Biochemist: The target is a putative bacterial twitching motility protein, PilT: MKAVLDTNVLVAGLRSTQGVSHQLLLLENLGQRFTPLLSVPLFLEYEAVLKRSETGVPLAHQDVEIFLDMVLRHAEAVRLYYLWRPVLPDPGDDMVLELAIGGNAAAIVTFNTRDFAEGSKRFGIPILTPREFWRILQRTPT

The starting design is a 76-residue minibinder: MTERELILLAAAFRRKARELGDDDVEIKYGNDEPRGVRLGVRLGDKVVEIFLPYDEDMDELLDKRVEEFVARKRAQ

The two are predicted to dock like this:
């Protein structure tokens, strides 16, 4: 099952070990129960956001790099040849939607489901919270 | 070049620029071309292209291109 993780899922999963977002980032799930998709712009956004001090991720910059390189190792890297803008209210969300379309994702996983509503309707890609996605993974055999 | 390698190359560009004291580097795109990689990097209101030919040592070339870009940006 292919999915795009919005940046806020990584933020939540790294700020707290007490939730579904953290569970999705564990190696028993990441790259095993589902395949995270990555593109050049999404990976670069992950790094910029996770290194930003106001984001509150309790990792040194070196540990953010180690973490993201691990995520990439277990991801499917997708080359996007066409970028069209704007579709969504936030231009940053367009890169998530474009990756989901180009990589044939089964879902976009995000806390901001309203931000993707137009894209979900237009392109038929389910927009799921981390808890909704986790519930699907728990029902699906590996 | 694989897409995974292109992602890591773009990340390495930004990480090396940070080592030189510039943590405001925005890579707009990366293209794998027959003769090398072309990175589009924001410089003020425009995008400049940085070419990394395959017939050179990529690690040494990347260091050189990052140093040149940071110096160019500082001269703005």
């Amino acid at each position: 099952m292919k999915a795009v993780l919005d940046t806020n899922v990584l933020v939540a999963g790294l700020r707290s070990t007490q939730g579904v977002s953290h569970q999705l980032l564990l190696l028993e799930n990441l790259g095993q129960r589902f395949t995270p998709l990555l593109s050049v712009p999404l990976f670069l956004e992950y790094e910029a956001v996770l290194k930003r001090s106001e984001t509150g991720v309790p990792l040194a910059h070196q540990d953010v790099e180690i973490f993201l390189d691990m995520v990439l190792r277990h991801a499917e890297a997708v080359r996007l040849y066409y970028l069209w803008r704007p579709v969504l209210p936030d231009p940053g969300d367009d890169m998530v939607l474009e990756l989901a379309i180009g990589g044939n994702a089964a879902a976009i996983v995000t806390f901001n489901t309203r931000d993707f509503a137009e894209g979900s309707k237009r392109f038929g890609i389910p927009i799921l919270t981390p808890r909704e996605f986790w519930r699907i993974l728990q029902r699906t055999p590996t | 070049m694989t897409e995974r390698e292109l992602i890591l190359l773009a990340a390495a560009f930004r990480r090396k620029a940070r080592e030189l004291g510039d943590d405001d580097v925005e890579i707009k795109y990366g293209n794998d071309e027959p003769r090398g990689v072309r990175l589009g990097v924001r410089l003020g209101d425009k995008v400049v292209e940085i070419f990394l030919p395959y017939d050179e040592d990529m690690d040494e070339l990347l260091d050189k291109r990052v140093e040149e870009f940071v110096a160019r940006k500082r001269a703005q």

Where do they meet?

Structural biologist: The binder's first helix lies against target Val40, Phe43, Leu44 and Leu72, a hydrophobic patch bordered by Arg79 at one end and Glu47, Lys51, Glu65 and Asp69 at the other. Every structure and binding outcome here is computed, not measured. Each binder mutant is compared with the reference, the best design so far.

Biochemist: Is Glu3→Lys + Leu8→Phe + Asp32→Asn predicted to bind more strongly or more weakly than the start?

Structural biologist: Much more weakly in the prediction, with no reliable binding arrangement. In the first helix, Glu3 forms a salt bridge with target Arg79 and Leu8 rests on target Leu72; strand residue Asp32 only grazes Arg79. Lysine may repel that arginine, but the mutations can't be separated.

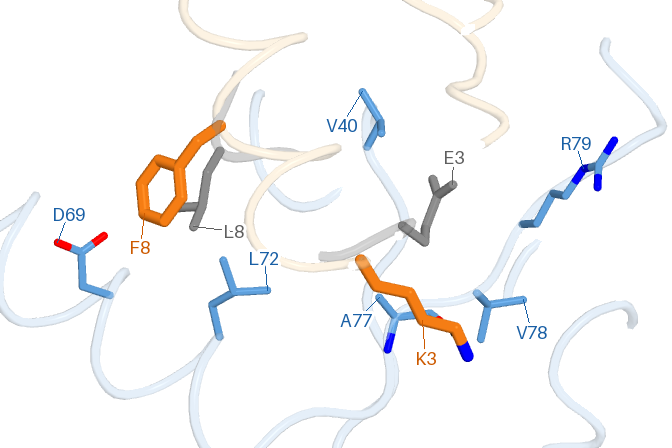
Leu8→Phe and Glu3→Lys near target Leu72 and Arg79, with old side chains gray, new ones orange and target residues blue. Dashes in these pictures mark polar contacts in a single prediction; the discussion ignores those that don't recur across predictions.

Biochemist: Would you expect Arg4→Phe + Leu6→Gln + Ala11→Val + Arg14→Lys to loosen the hold?

Structural biologist: Yes, drastically; the model cannot place this mutant with confidence. Arg4 hydrogen-bonds to the backbone of target Leu72 and Ala75, which a phenylalanine side chain cannot do. Valine might also crowd target Phe43, where Ala11 sits.

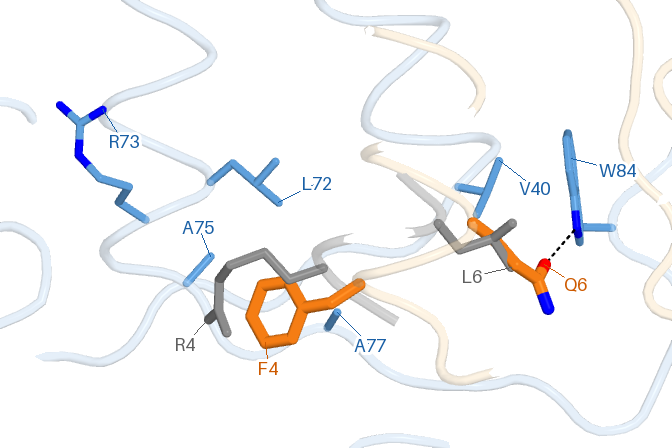
Arg4→Phe and Leu6→Gln near target Val40, Leu72 and Ala75.

Biochemist: Is predicted binding enhanced by Arg14→Trp?

Structural biologist: Yes, it comes out enhanced, and this becomes the reference. Arg14, in the first helix, touches target Leu44 and hydrogen-bonds to its backbone. Tryptophan gives up that bond but spreads over target Leu44, Glu47, Ala48 and Lys51. Its broad ring probably buries enough surface to outweigh the loss.

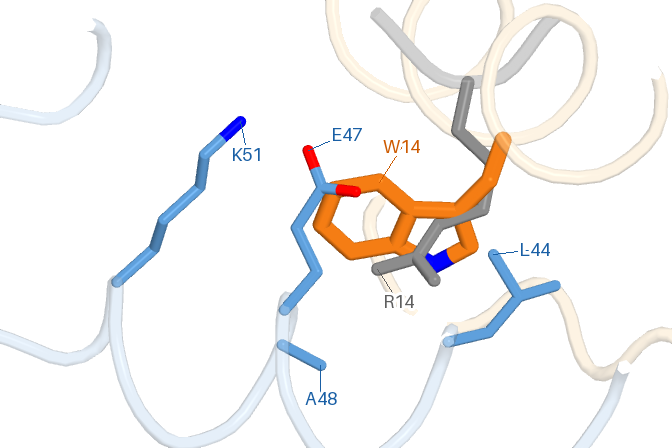
Arg14→Trp beside target Leu44, Glu47, Ala48 and Lys51.

Biochemist: Does the modelled binder do better with Arg15→Lys?

Structural biologist: No, far worse, and its predicted position becomes uncertain. Arg15 forms salt bridges with target Glu47 and Glu65. Lysine keeps the charge, but in this setting its shorter reach and single amino group may not serve both acids.

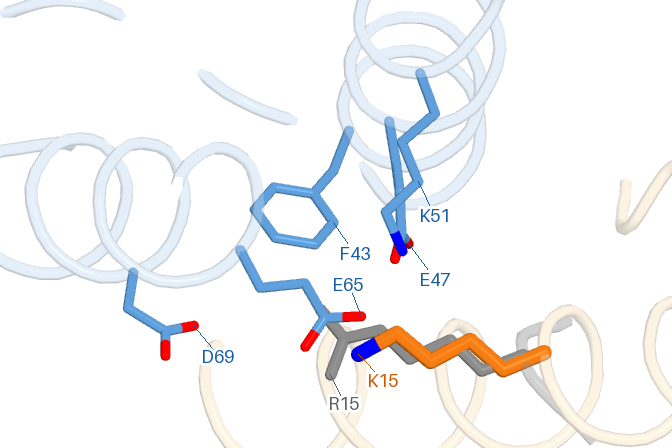
Arg15→Lys near target Glu47, Lys51, Glu65 and Asp69.

Biochemist: Stronger or weaker in the prediction: Leu8→Phe + Ala11→Asn + Arg15→Met + Asn31→Thr?

Structural biologist: Much weaker, with no convincing complex predicted. Methionine cannot make Arg15's salt bridges, and asparagine puts a polar group where Ala11 meets target Phe43. Either could hurt, as could the other mutations.

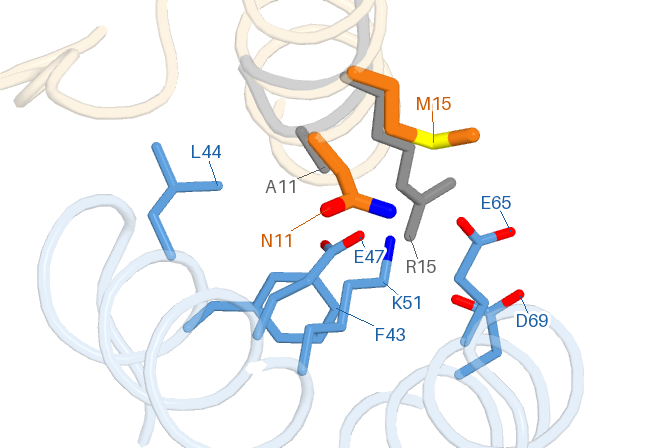
Arg15→Met and Ala11→Asn, laid onto the reference pose, near target Phe43, Glu47 and Glu65.

Biochemist: Should we expect a looser hold from Arg4→Lys + Arg15→Lys + Ile27→Val + Phe69→Tyr?

Structural biologist: Yes, a far looser one is predicted. Lys4 keeps the backbone hydrogen bonds and adds one to target Arg73. Loop residue 27 still covers target Val40 and Leu44, and binder position 69, in the second helix, has no lasting contact. But Lys15 retains only the bridge to target Glu65, and binder Glu3 loses target Val78. Lys15 is a suspect, given its result alone.

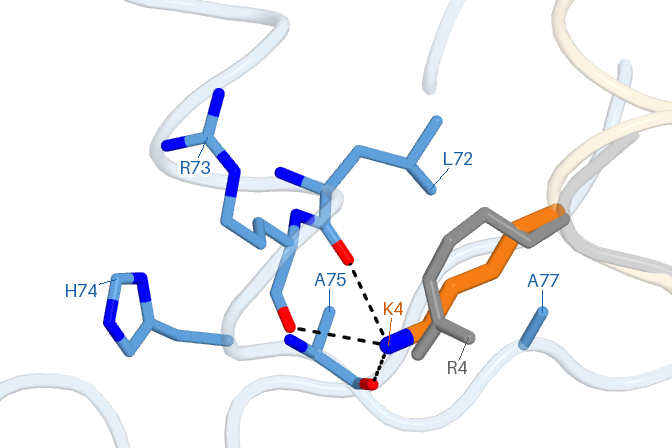
Arg4→Lys beside target Leu72, Arg73 and Ala75.

Biochemist: Does Glu3→Gln + Ile27→Val + Gly30→Ala + Phe69→Tyr enhance computed binding?

Structural biologist: Yes, the prediction improves, and all four enter the reference. Gln3 loses the salt bridge but still lies against target Ala77, Val78 and Arg79, while binder Asn31 now touches and hydrogen-bonds to Arg79, perhaps compensating. Val27 keeps its contacts, Ala30 only brushes target Val40, and Tyr69 stays outside the interface. No single mutation can take the credit.

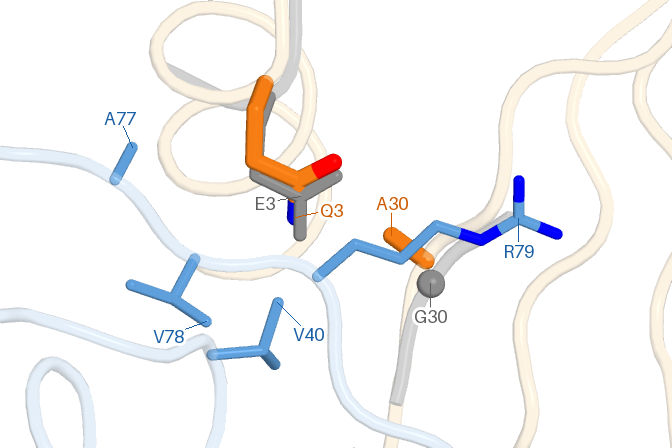
Glu3→Gln and Gly30→Ala near target Val40, Ala77, Val78 and Arg79.

Biochemist: Is the binder predicted to do better with Ala10→Val?

Structural biologist: No, the prediction is far worse. Ala10 sits against target Val40, whereas valine meets target Leu44 and the binder shifts. Binder Leu6 and Trp14 gain contacts, but Ile7 loses target Leu38, Ser39 and Ala77. The branched side chain may be too bulky here, and it favors helices less than alanine does.

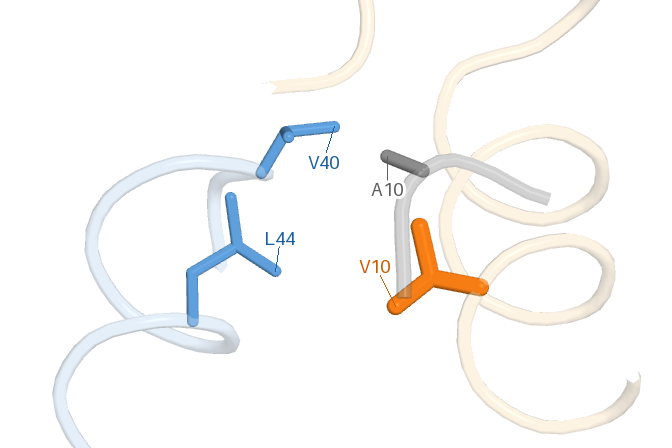
Ala10→Val beside target Val40 and Leu44.

Biochemist: Is Gln3→Leu + Arg15→Lys + Val27→Met + Ala30→Asp a stronger or weaker binder in the model?

Structural biologist: Far weaker, and the model finds no dependable fit. Leucine removes a polar group beside target Arg79, methionine lengthens a side chain resting on target Val40 and Leu44, and aspartate brings charge near Val40. With Lys15 present too, the cause is unresolved.

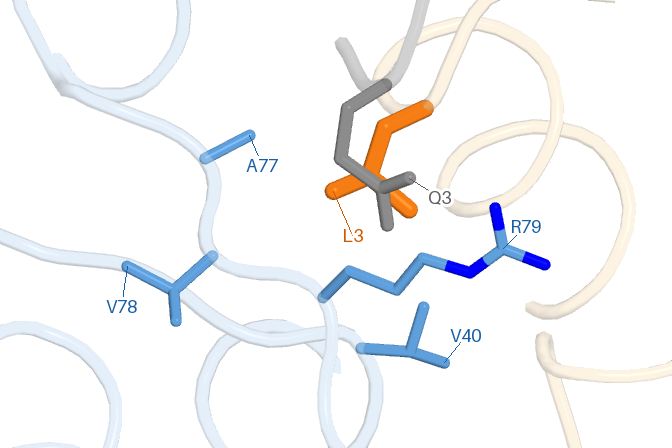
Gln3→Leu near target Val40, Ala77, Val78 and Arg79.

Biochemist: Would you expect Ala11→Pro to loosen the hold?

Structural biologist: Yes, the predicted hold is much looser. Proline still touches target Phe43, but the binder moves: Ile7 loses target Leu38 and Ala77, and Ala10 loses target Val40, despite gains by Leu6 and Trp14. Proline lacks the backbone hydrogen a helix needs, so it probably distorts this one.

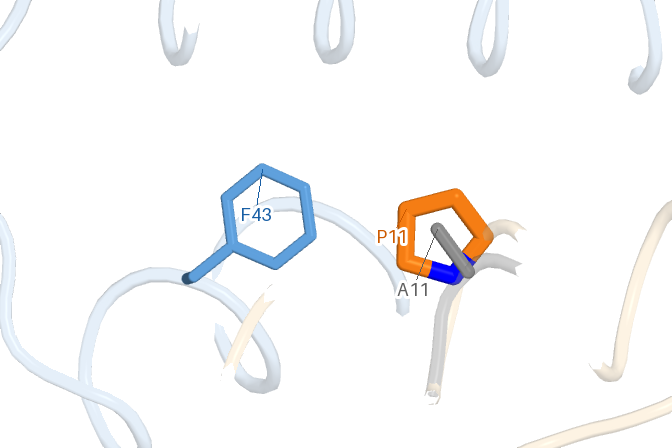
Ala11→Pro beside target Phe43, with the old binder laid onto the new pose.

Biochemist: Is modelled binding enhanced by Arg4→Met + Ile7→Val + Val27→Ala + Tyr29→Arg?

Structural biologist: No, it is greatly diminished in the model, which leaves the placement in doubt. Ile7 nestles among target Val40, Phe43 and Leu72, and Val27 covers target Val40 and Leu44, so shrinking both may leave gaps. Methionine also forfeits Arg4's hydrogen bonds, and arginine replaces a ring resting on target Tyr82.

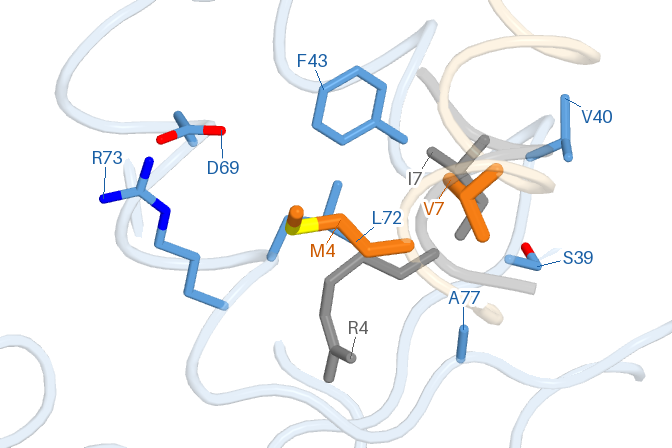
Ile7→Val and Arg4→Met near target Val40, Phe43 and Leu72.

Biochemist: Does the prediction get better with Gln3→Glu + Leu8→Glu + Arg15→Lys?

Structural biologist: Yes, predicted binding is better, and this is the new reference. The binder shifts, and Glu3 regains the salt bridge to target Arg79, reaches target Ser39 and Val40, and hydrogen-bonds to Val40's backbone. Glu8 largely lets go of target Leu72, while Lys15 touches target Glu65 and pairs with target Asp69. Lysine's effect evidently depends on its company. The shift resembles those with Val10 and Pro11, so movement alone explains little; Glu3's added contacts may matter, though nothing isolates them.

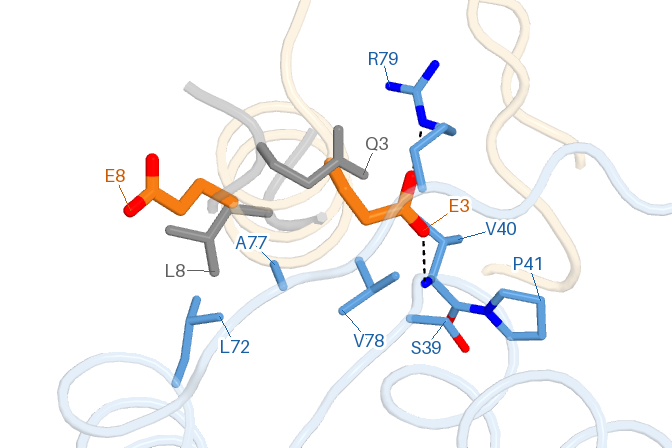
Gln3→Glu and Leu8→Glu near target Ser39, Val40, Leu72 and Arg79.

Biochemist: Is Lys46→Ser predicted to be stronger or weaker?

Structural biologist: Neither; it is computed to be about on par, so the reference stays. This position, in the binder's third strand, has no persistent target contact with either side chain.

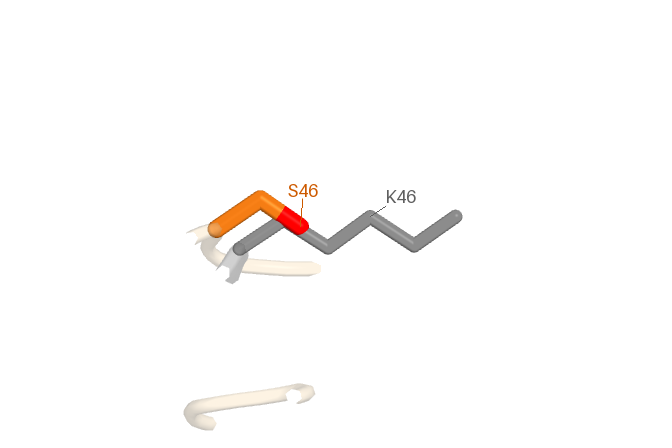
Lys46→Ser, with no target residue close enough to be drawn.

Biochemist: Would Glu3→Phe + Arg4→Met + Ile7→Ser be expected to loosen the hold?

Structural biologist: Yes, it is predicted to loosen greatly, with the binder sitting differently. Phe3 moves onto target Val40, Phe43 and Leu72, which Ile7 had covered, and Ser7 keeps only Phe43. Met4 touches Phe43 and Leu72 too, but the hydrogen bonds from binder positions 3 and 4 are gone, along with Glu3's salt bridge. Hydrophobic contact apparently doesn't make up for these losses.

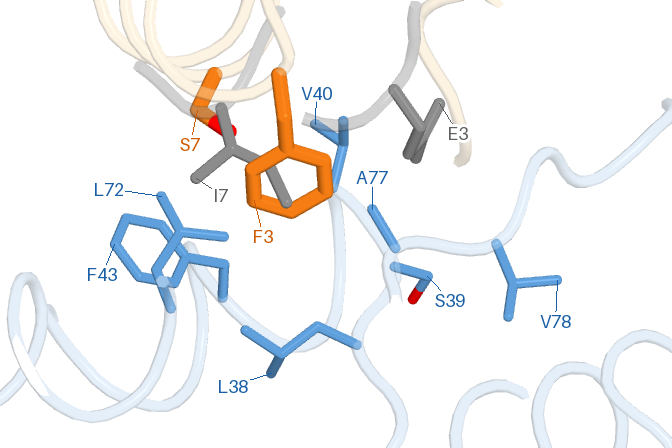
Glu3→Phe and Ile7→Ser near target Leu38, Val40, Phe43 and Leu72.

Biochemist: Does Glu3→Asp enhance predicted binding?

Structural biologist: No, it comes out diminished. Aspartate keeps the salt bridge to target Arg79, but loses target Ser39, Ala77 and Val78, and its hydrogen bond moves from Val40's backbone to Arg79's. Binder Ile7 loses Ser39 as well. Length seems to matter here, beyond charge.

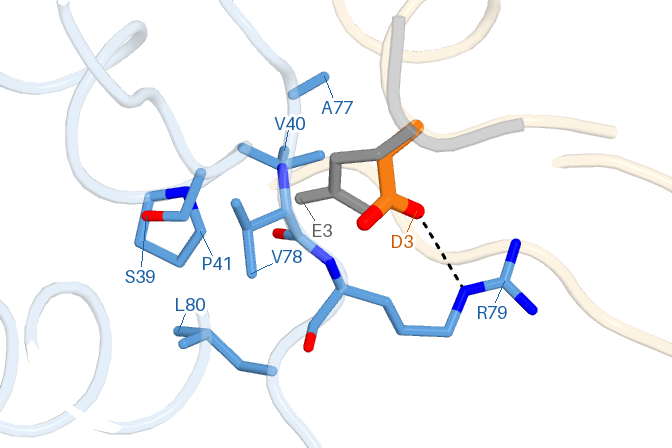
Glu3→Asp near target Ser39, Val40, Ala77, Val78 and Arg79.

Biochemist: Is the binder modelled to do better with Arg18→His?

Structural biologist: No, predicted binding is worse. Arg18, further along the first helix, touches target Gln62 and pairs with target Glu65, despite nearby target Lys51. Histidine keeps Gln62 and reaches target His61, but offers Glu65 only a hydrogen bond. Binder Asp23 also loses its hold on His61. The long, charged side chain probably secures this end better.

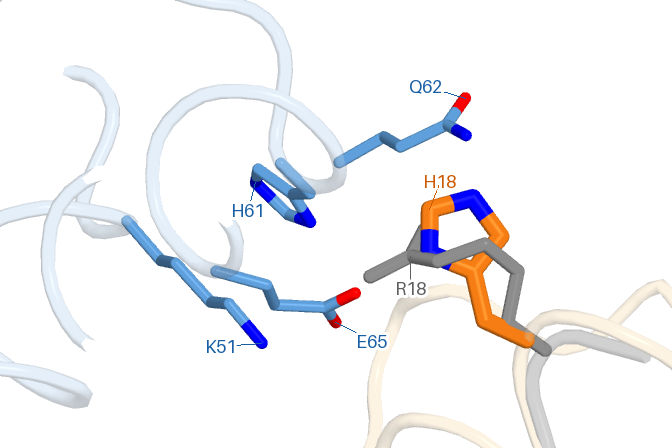
Arg18→His near target Lys51, His61, Gln62 and Glu65.

Biochemist: Is Ile7→Gly stronger or weaker in the prediction?

Structural biologist: Far weaker, with no trustworthy complex predicted. Glycine removes the side chain lying among target Ser39, Val40, Phe43 and Leu72, probably leaving a hollow and making the helix less stable too.

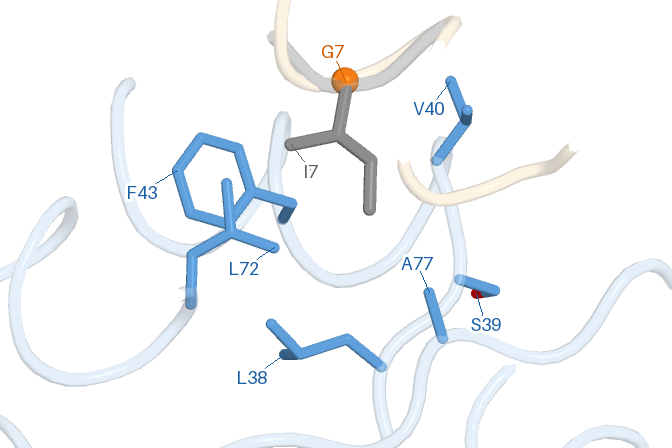
Ile7→Gly, laid onto the reference pose, near target Ser39, Val40, Phe43 and Leu72.

Biochemist: Which design is best overall?

Structural biologist: The one carrying Leu8→Glu + Arg14→Trp + Arg15→Lys + Ile27→Val + Gly30→Ala + Phe69→Tyr, with Glu3 restored. It is predicted to bind far better than the start, through a confidently modelled interface: MTERELIELAAAFWKKARELGDDDVEVKYANDEPRGVRLGVRLGDKVVEIFLPYDEDMDELLDKRVEEYVARKRAQ

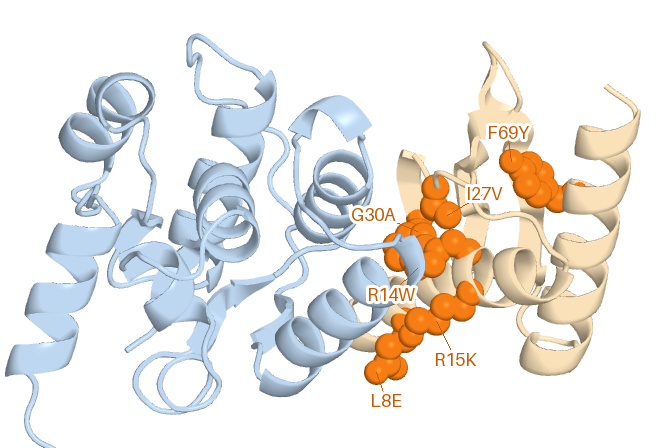
The final complex, with the target pale blue, the binder pale orange and side chains that differ from the start as orange spheres.

Biochemist: What does this target want from a binder?

Structural biologist: The predictions favor an unbroken helix across the target's hydrophobic patch. Binder Ile7 covers target Val40, Phe43 and Leu72, a broad tryptophan at 14 covers target Phe43 and Leu44, and small alanines suit positions 10 and 11. Binder Leu6 and Val27 add nonpolar contact at the edges.

Polar groups hold the ends. Binder position 3 favors glutamate over aspartate for reaching both target Arg79 and Val40's backbone, although glutamine is tolerated. Arg4 hydrogen-bonds to the target backbone, though no mutant tests it alone. Positive side chains at binder positions 15 and 18 meet target Asp69 and Glu65, with arginine preferred over histidine at 18.

The predictions argue against emptying position 7, putting valine at 10 or proline at 11, and assuming that equal charge makes side chains interchangeable: lysine at 15 is favored only together with glutamates at 3 and 8.